A binder for this site on a helix-turn-helix transcriptional regulator from Enterobacterales has two chemical needs to reconcile. An exposed strand edge offers backbone groups for hydrogen bonding, while the surface beside it presents aromatic and aliphatic side chains bordered by charged and polar ones.

Target sequence: MKPRDTCKPVTKMVVISSPCSFTLHAMTYVVRKHVMFLFKNHDDLALYSTFNRNIEFDDVIVHVPRDASAVLRLVQKFITLRSPPRILALVDNAHVPTLKLLRAMGIFLIFSLHDSLSNIRKLLQDSSIVRYMSSDLHAAIKAVQPAPVWASTWDSFDGVQYLTPTETEIILDLLQGVSHWQIAKKRFVSVKTVSTHKLNALRKMELRVLNEFLITPRR

Starting design, a 69-residue minibinder: MGRIEIEVGDNIKIVINSEGVSPEELKEALRQIIKFLRVFLKEMKDKLSEEEKKFIREEIRYLEKEVDD

Predicted starting complex, target first:
Amino acid sequence: MKPRDTCKPVTKMVVISSPCSFTLHAMTYVVRKHVMFLFKNHDDLALYSTFNRNIEFDDVIVHVPRDASAVLRLVQKFITLRSPPRILALVDNAHVPTLKLLRAMGIFLIFSLHDSLSNIRKLLQDSSIVRYMSSDLHAAIKAVQPAPVWASTWDSFDGVQYLTPTETEIILDLLQGVSHWQIAKKRFVSVKTVSTHKLNALRKMELRVLNEFLITPRR
Amino acid sequence: MGRIEIEVGDNIKIVINSEGVSPEELKEALRQIIKFLRVFLKEMKDKLSEEEKKFIREEIRYLEKEVDD
Repeated sequence: MKPRDTCKPVTKMVVISSPCSFTLHAMTYVVRKHVMFLFKNHDDLALYSTFNRNIEFDDVIVHVPRDASAVLRLVQKFITLRSPPRILALVDNAHVPTLKLLRAMGIFLIFSLHDSLSNIRKLLQDSSIVRYMSSDLHAAIKAVQPAPVWASTWDSFDGVQYLTPTETEIILDLLQGVSHWQIAKKRFVSVKTVSTHKLNALRKMELRVLNEFLITPRR
Repeated sequence: MGRIEIEVGDNIKIVINSEGVSPEELKEALRQIIKFLRVFLKEMKDKLSEEEKKFIREEIRYLEKEVDD
């Protein structure tokens, strides 16, 4: 068995997907020794990734809106690759249920649009960084969950149970308004099975009910 | 002058910073860009105009010459 080739020149293949042209433009100034593929449309990247078996991206940066379901299906495709890229979620606001969903999917690199470009550059330059959360996002989690252990150890792997692919697909369908019955029919399972997956996913996300995605706590 | 930008239709842009990149690193980057463009042209035809397809084919040919030189 041959170990990985440690003598290769390293040119990072970075893709970013964002509907925001200011975000895409800002990213072109972060790239120094990378090839960056900039997609204005998540659907185009999703379609490309369905047919792409030969190009391996090192980093995938996705702009995750509050209504995250479509882009997180794209993220799930990358997570399930045999050699998954490093996933960086770029968020424009601190929507805590979405942050909990990202964590439960195993995404621990979460960057706020209000963070500095120098921090993004450091992340891109150092492949060993596997956990990061912008300080404003940390603060938002603490404001909703005053239990300091959870907020101060957000990037800890201890006790984290990740969503299965089935749990992820079901949660994303439910967030898009697909009924339990429609999901059960599509997946050839009972409505009870769909409910079990939903409850397991909620427990892993540390949410009580799925409607938390629709309700923003007042402060 | 170390910046190469390639626009692929209205929705996709490829950026490479060639400053401080060895000739062999640049050729490998260009090979990866060619592979991307070929997959994109083949699998996303329905989202491209004939003018955009022609542009992508010409860009592939240009990049192939750069890799061979």

The binder's second strand pairs with the target's backbone at Met36 and Leu38, and its first helix lies across the target's Phe37, Phe39 and Tyr48. All structures and outcomes here are computed; none has been measured. Each step makes one or more substitutions in the incumbent, the best design up to that point, and is compared with it.

## Step 1: I12L+I33W

I12L+I33W is strongly disfavored by the calculation. In the incumbent, the binder's Ile12 rests on the target's Phe39, and its helical Ile33 on the target's Val35. The variant has no reliably placed complex, so its contacts cannot be read. Altered branching on the strand or a bulky indole on the helix could each spoil the fit. Neither is kept.

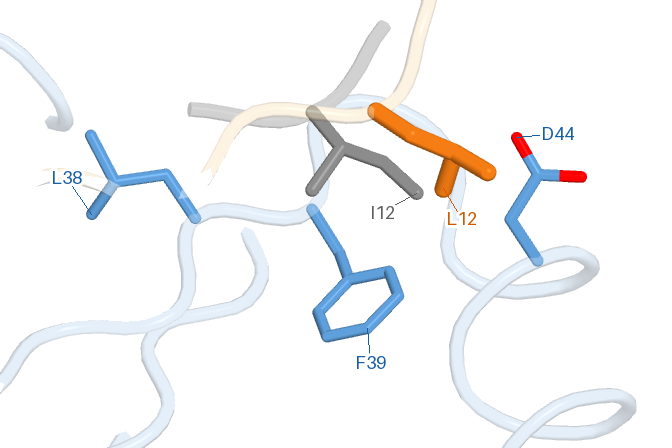
I12L is shown near the target's Leu38, Phe39 and Asp44, with the old side chain gray, the new one orange and target residues blue. Only one of the repeated predictions is pictured each time, with dashes for its possible hydrogen bonds; the discussion ignores those that don't recur across predictions.

## Step 2: R3H

R3H leaves predicted binding about level. Arg3, on the binder's first strand, hydrogen bonds to the target's Thr28, including its backbone, whereas the shorter histidine only grazes that residue. The binder's Val21 gains contact with the target's Lys33. The Thr28 bonds appear dispensable or compensated, and the incumbent stays.

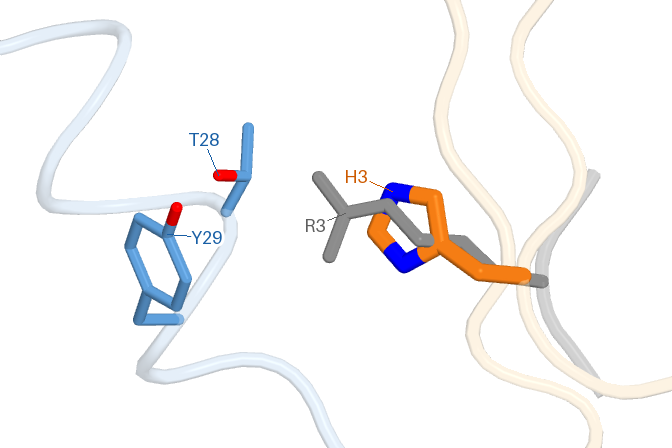
R3H is shown beside the target's Thr28 and Tyr29.

## Step 3: R3Y+M44R

R3Y+M44R comes out behind in the prediction. The binder's Tyr3 only skims the target's Thr28 and Tyr29. In the loop after the first helix, the binder's Met44 spans the target's Asp44, Leu47 and Tyr48; arginine keeps Leu47 and forms a salt bridge to Asp44, but gives up Tyr48. The binder's Lys47 loses its own bridge to Asp44, so one ion pair merely replaces another. New contacts with the target's Lys33 do not rescue the pair, which is dropped.

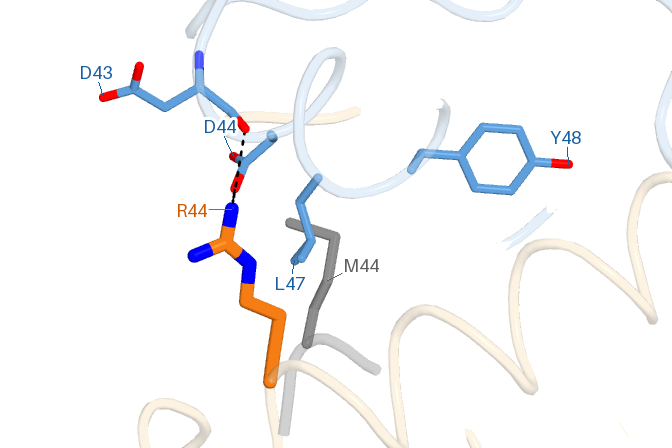
M44R is shown with the target's Asp43, Asp44, Leu47 and Tyr48.

## Step 4: F40K+M44F

F40K+M44F gives a poorer predicted binder. The binder's Phe40 lies against the target's Tyr48, while lysine there only brushes the target's Asp44. The binder's Phe44 retains just Leu47 from methionine's patch. Despite scattered gains elsewhere, the binder's Val39 also leaves Tyr48 and its Lys47 salt bridge breaks. Uncovering the tyrosine ring is a plausible cost, though neither substitution can be singled out. Both are discarded.

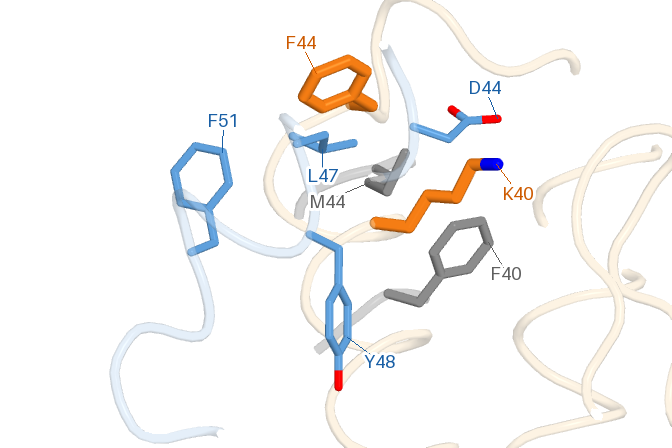
F40K+M44F is shown with the target's Asp44, Leu47, Tyr48 and Phe51.

## Step 5: E19L+A29S

With E19L+A29S, the calculation sees little difference. The binder's loop position 19 has only marginal contact with the target's Arg32, as either glutamate or leucine. On the helix, Ser29 adds a hydrogen bond to the target's Thr11, which alanine hardly reaches. That bond may do no more than repay the hydroxyl's lost contact with water. The incumbent is unchanged.

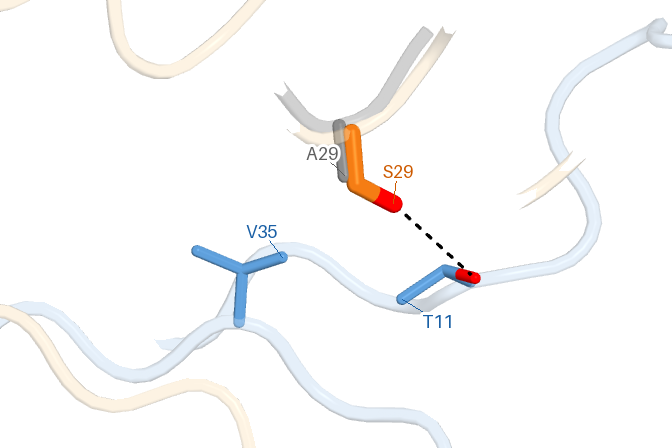
A29S is shown near the target's Thr11 and Val35.

## Step 6: F36Y

F36Y is predicted to destabilize the complex severely. The binder's helical Phe36 nestles among the target's Phe37, Phe39, Tyr48 and Ile55, and with tyrosine the model cannot settle on a bound arrangement. The only addition is a hydroxyl, which suggests that this pocket lacks either the room or a polar partner for it. Phenylalanine stays.

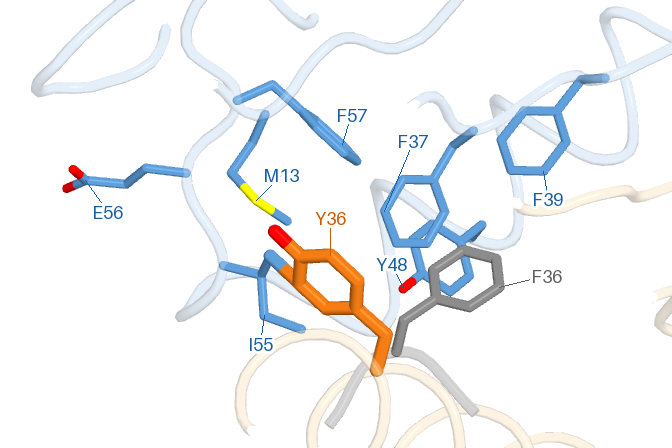
F36Y is shown among target residues including Phe37, Phe39, Tyr48 and Ile55.

## Step 7: K13R+K35R

K13R+K35R is roughly neutral in the prediction. The binder's Arg13 preserves lysine's backbone pairing and side-chain contact with the target's Leu38. On the helix, Arg35 still touches the target's Asn54 but loses lysine's hydrogen bond to that backbone and its contact with Ile55. Both substitutions conserve charge and a long flexible chain, which may be why they are tolerated. Neither is carried forward.

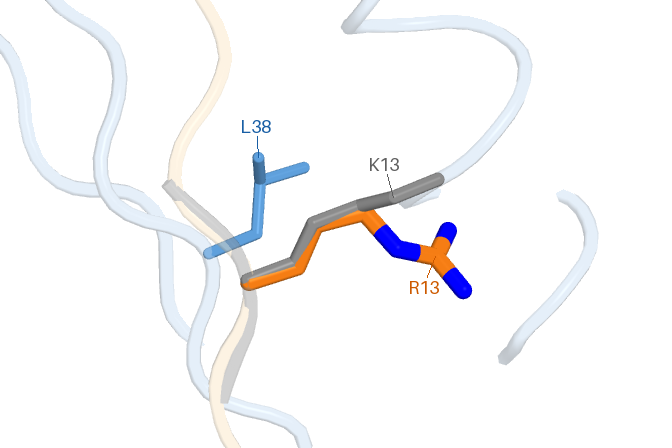
K13R is shown beside the target's Leu38.

## Step 8: I16L

I16L is favored by the calculation and becomes the incumbent. On the binder's second strand, Ile16 sits against the target's Val35, yet leucine makes only light contact with His34 and Val35. The binder's Val21 gains the target's Lys33 and its Asn17 leaves the target's Arg32, but both shifts also occur in step 7 without benefit. The contacts do not explain the improvement.

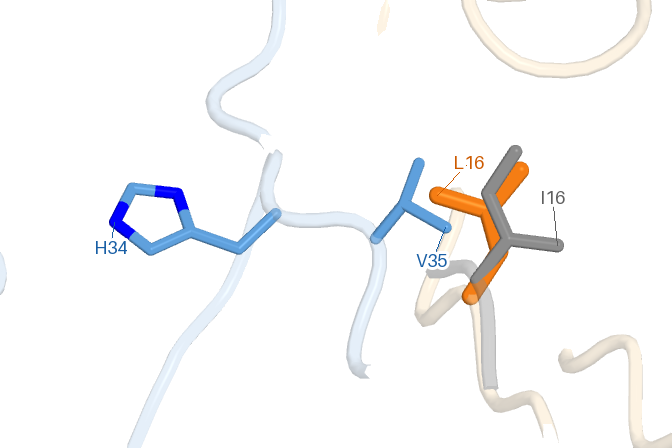
I16L is shown next to the target's His34 and Val35.

## Step 9: S22T+A29G

S22T+A29G makes no clear difference to predicted binding. The binder's loop position 22 has no persistent target contact with either side chain. Its Ala29 now touches the target's Thr11, and glycine reduces this to a faint approach to Thr11 and Val35. Together with step 5, this suggests that the alanine methyl contributes little. The incumbent is retained.

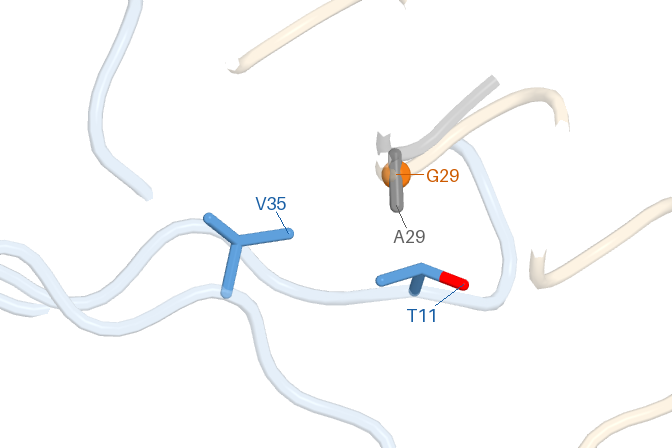
A29G is shown near the target's Thr11 and Val35.

## Step 10: K13E+F40M

K13E+F40M comes out far ahead in the prediction, and both substitutions join I16L in the incumbent. The binder's Glu13 keeps the backbone pairing and side-chain contact with the target's Leu38. Its Met40 covers the target's Tyr48, as phenylalanine did, and its Lys47 gains contact with the target's Leu47.

So small a change in contacts does not account for so large a gain. Flexible methionine may fit the tyrosine better, or the charge reversal may suit a strand flanked by the target's Lys33 and Lys40. The step cannot separate these possibilities.

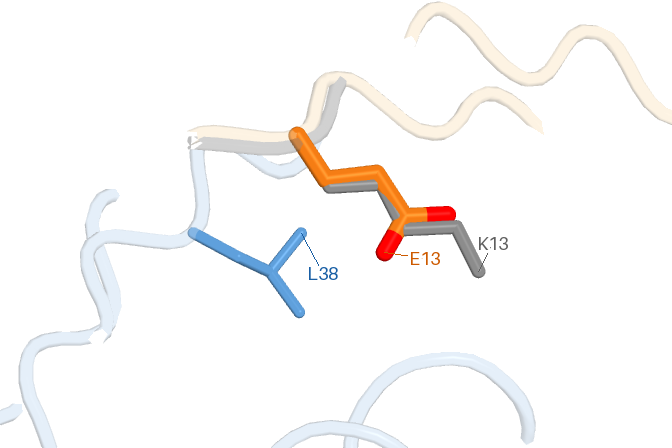
K13E is shown beside the target's Leu38.

## Step 11: V39N

V39N neither helps nor hurts appreciably in the calculation. The binder's helical Val39 contacts the target's Tyr48 and Asn52; asparagine stays on Tyr48 and hydrogen bonds to it, but leaves Asn52. The binder's Lys35 trades the target's Asn54 and Ile55 for a salt bridge with Glu56. Gains and losses seem to cancel, and valine remains.

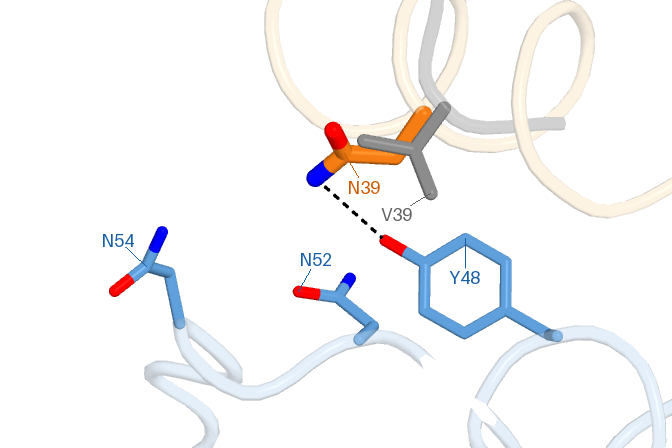
V39N is shown with the target's Tyr48, Asn52 and Asn54.

## Step 12: M44L

M44L is a poorer predicted binder and is set aside. Leucine in the binder's loop keeps the target's Leu47 and Tyr48 but loses Asp44. Because this substitution stands alone, it shows that hydrophobicity is not enough here. Methionine's unbranched reach may be the reason: arginine, phenylalanine and leucine each miss part of the patch it covers.

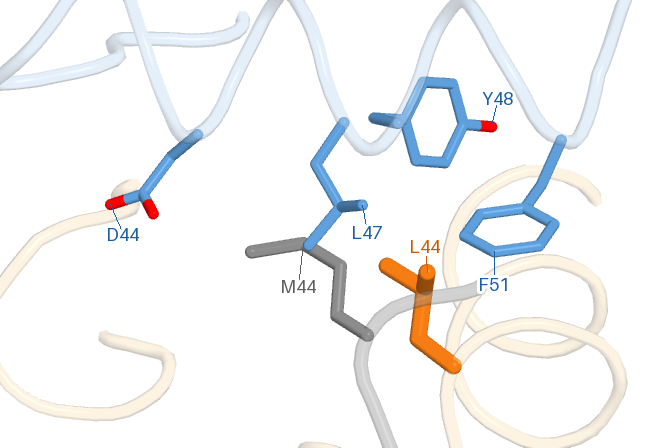
M44L is shown with the target's Asp44, Leu47, Tyr48 and Phe51.

## Step 13: Q32Y+K35R

Q32Y+K35R ties with the incumbent in the prediction, or nearly so. The binder's Tyr32 lies on the target's Met13 just as glutamine does, so the ring finds no new partner. Its Arg35 exchanges the target's Asn54 and Ile55 for a salt bridge to Glu56. As in step 11, that exchange brings no evident advantage, and neither substitution is adopted.

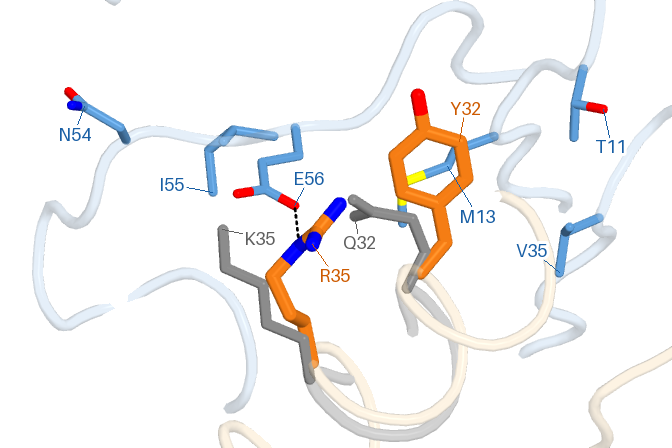
Q32Y+K35R is shown with target residues including Met13, Asn54, Ile55 and Glu56.

## Step 14: E43Q

E43Q leaves the predicted stability of the complex much the same. The binder's helical Glu43 only skirts the target's Leu47, Tyr48 and Phe51, while neutral glutamine settles against Tyr48. Meanwhile, the binder's Lys35 loses the target's Asn54 and Ile55, perhaps offsetting any benefit. Glutamate is kept.

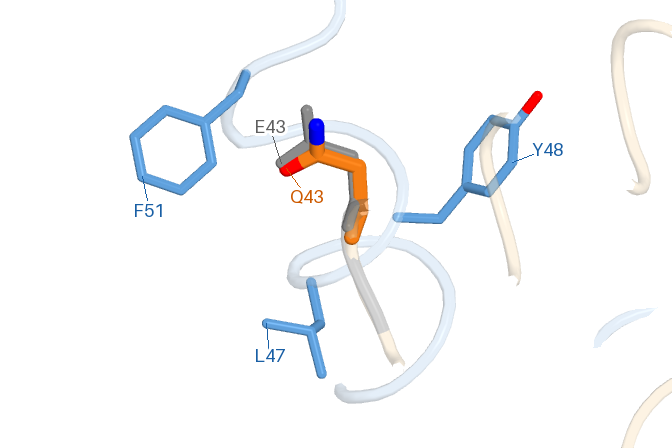
E43Q is shown near the target's Leu47, Tyr48 and Phe51.

## Step 15: E13N

E13N is about even with the incumbent in the calculation, so Glu13 stays. Asparagine maintains both the backbone pairing and the side-chain contact with the target's Leu38, although the binder's Val39 loses the target's Asn52. A negative charge therefore seems unnecessary at binder position 13. The gain in step 10 could still reflect removing lysine, introducing methionine, or both.

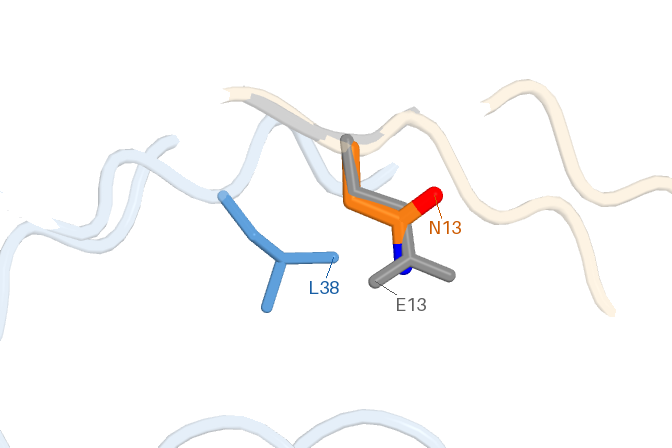
E13N is shown beside the target's Leu38.

## Step 16: R3Q+I12L

R3Q+I12L is heavily disfavored by the calculation and is not kept. The binder's Gln3 loses arginine's hydrogen bond to the target's Thr28 and its contact with Tyr29. Leu12 touches the target's Phe37 as well as Phe39, but the binder's Asn17 loses its bond to the Thr28 backbone, and its Lys47 loses the bridge to the target's Asp44.

I12L also appears in the steep decline of step 1, whereas replacing Arg3 is tolerated in step 2. This points toward a need for beta-branched isoleucine on the strand, although I12L is never tested alone.

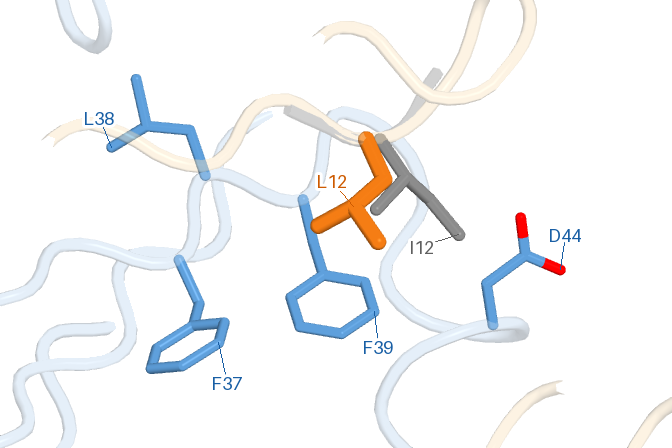
I12L is shown with the target's Phe37, Leu38, Phe39 and Asp44.

## What the target asks of a binder

The best design overall carries K13E+I16L+F40M and is a far better predicted binder than the start, with a confidently modelled interface.

Final sequence: MGRIEIEVGDNIEIVLNSEGVSPEELKEALRQIIKFLRVMLKEMKDKLSEEEKKFIREEIRYLEKEVDD

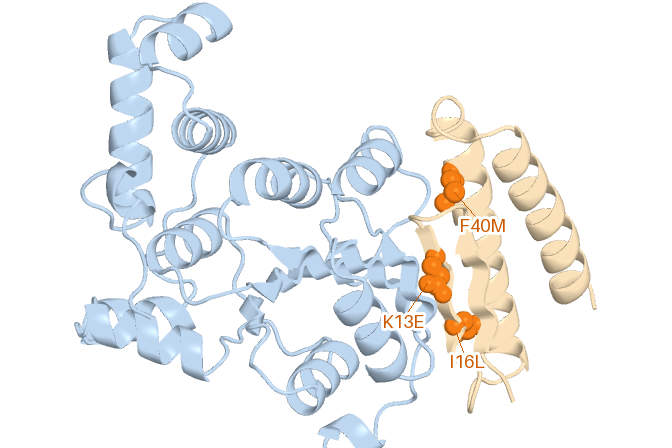
The final complex is shown with the target pale blue, the binder pale orange and side chains that differ from the start as orange spheres.

The predictions favor a binder strand whose positions 11, 13 and 15 pair with the backbone of the target's Lys40, Leu38 and Met36. Isoleucines at 12 and 14 cover the target's Phe39 and Phe37, and leucine is preferred to isoleucine at 16. Position 13 accepts glutamate or asparagine.

Beside the strand, the predictions favor nonpolar side chains of particular shapes. The binder's Phe36 fills the aromatic pocket, and its Met44 spans the target's Asp44, Leu47 and Tyr48, with the binder's Lys47 bridging to Asp44. The binder's Met40 also covers Tyr48, though its benefit is seen only together with K13E. Binder positions 19, 22, 29, 32, 35, 39 and 43 tolerate the substitutions tried, and new hydrogen bonds or salt bridges there bring no clear predicted gain.

The calculations argue most directly against tyrosine at 36 and leucine at 44. On evidence from paired substitutions only, they also discourage leucine at 12, tryptophan at 33, lysine at 40, arginine or phenylalanine at 44, and tyrosine or glutamine at 3.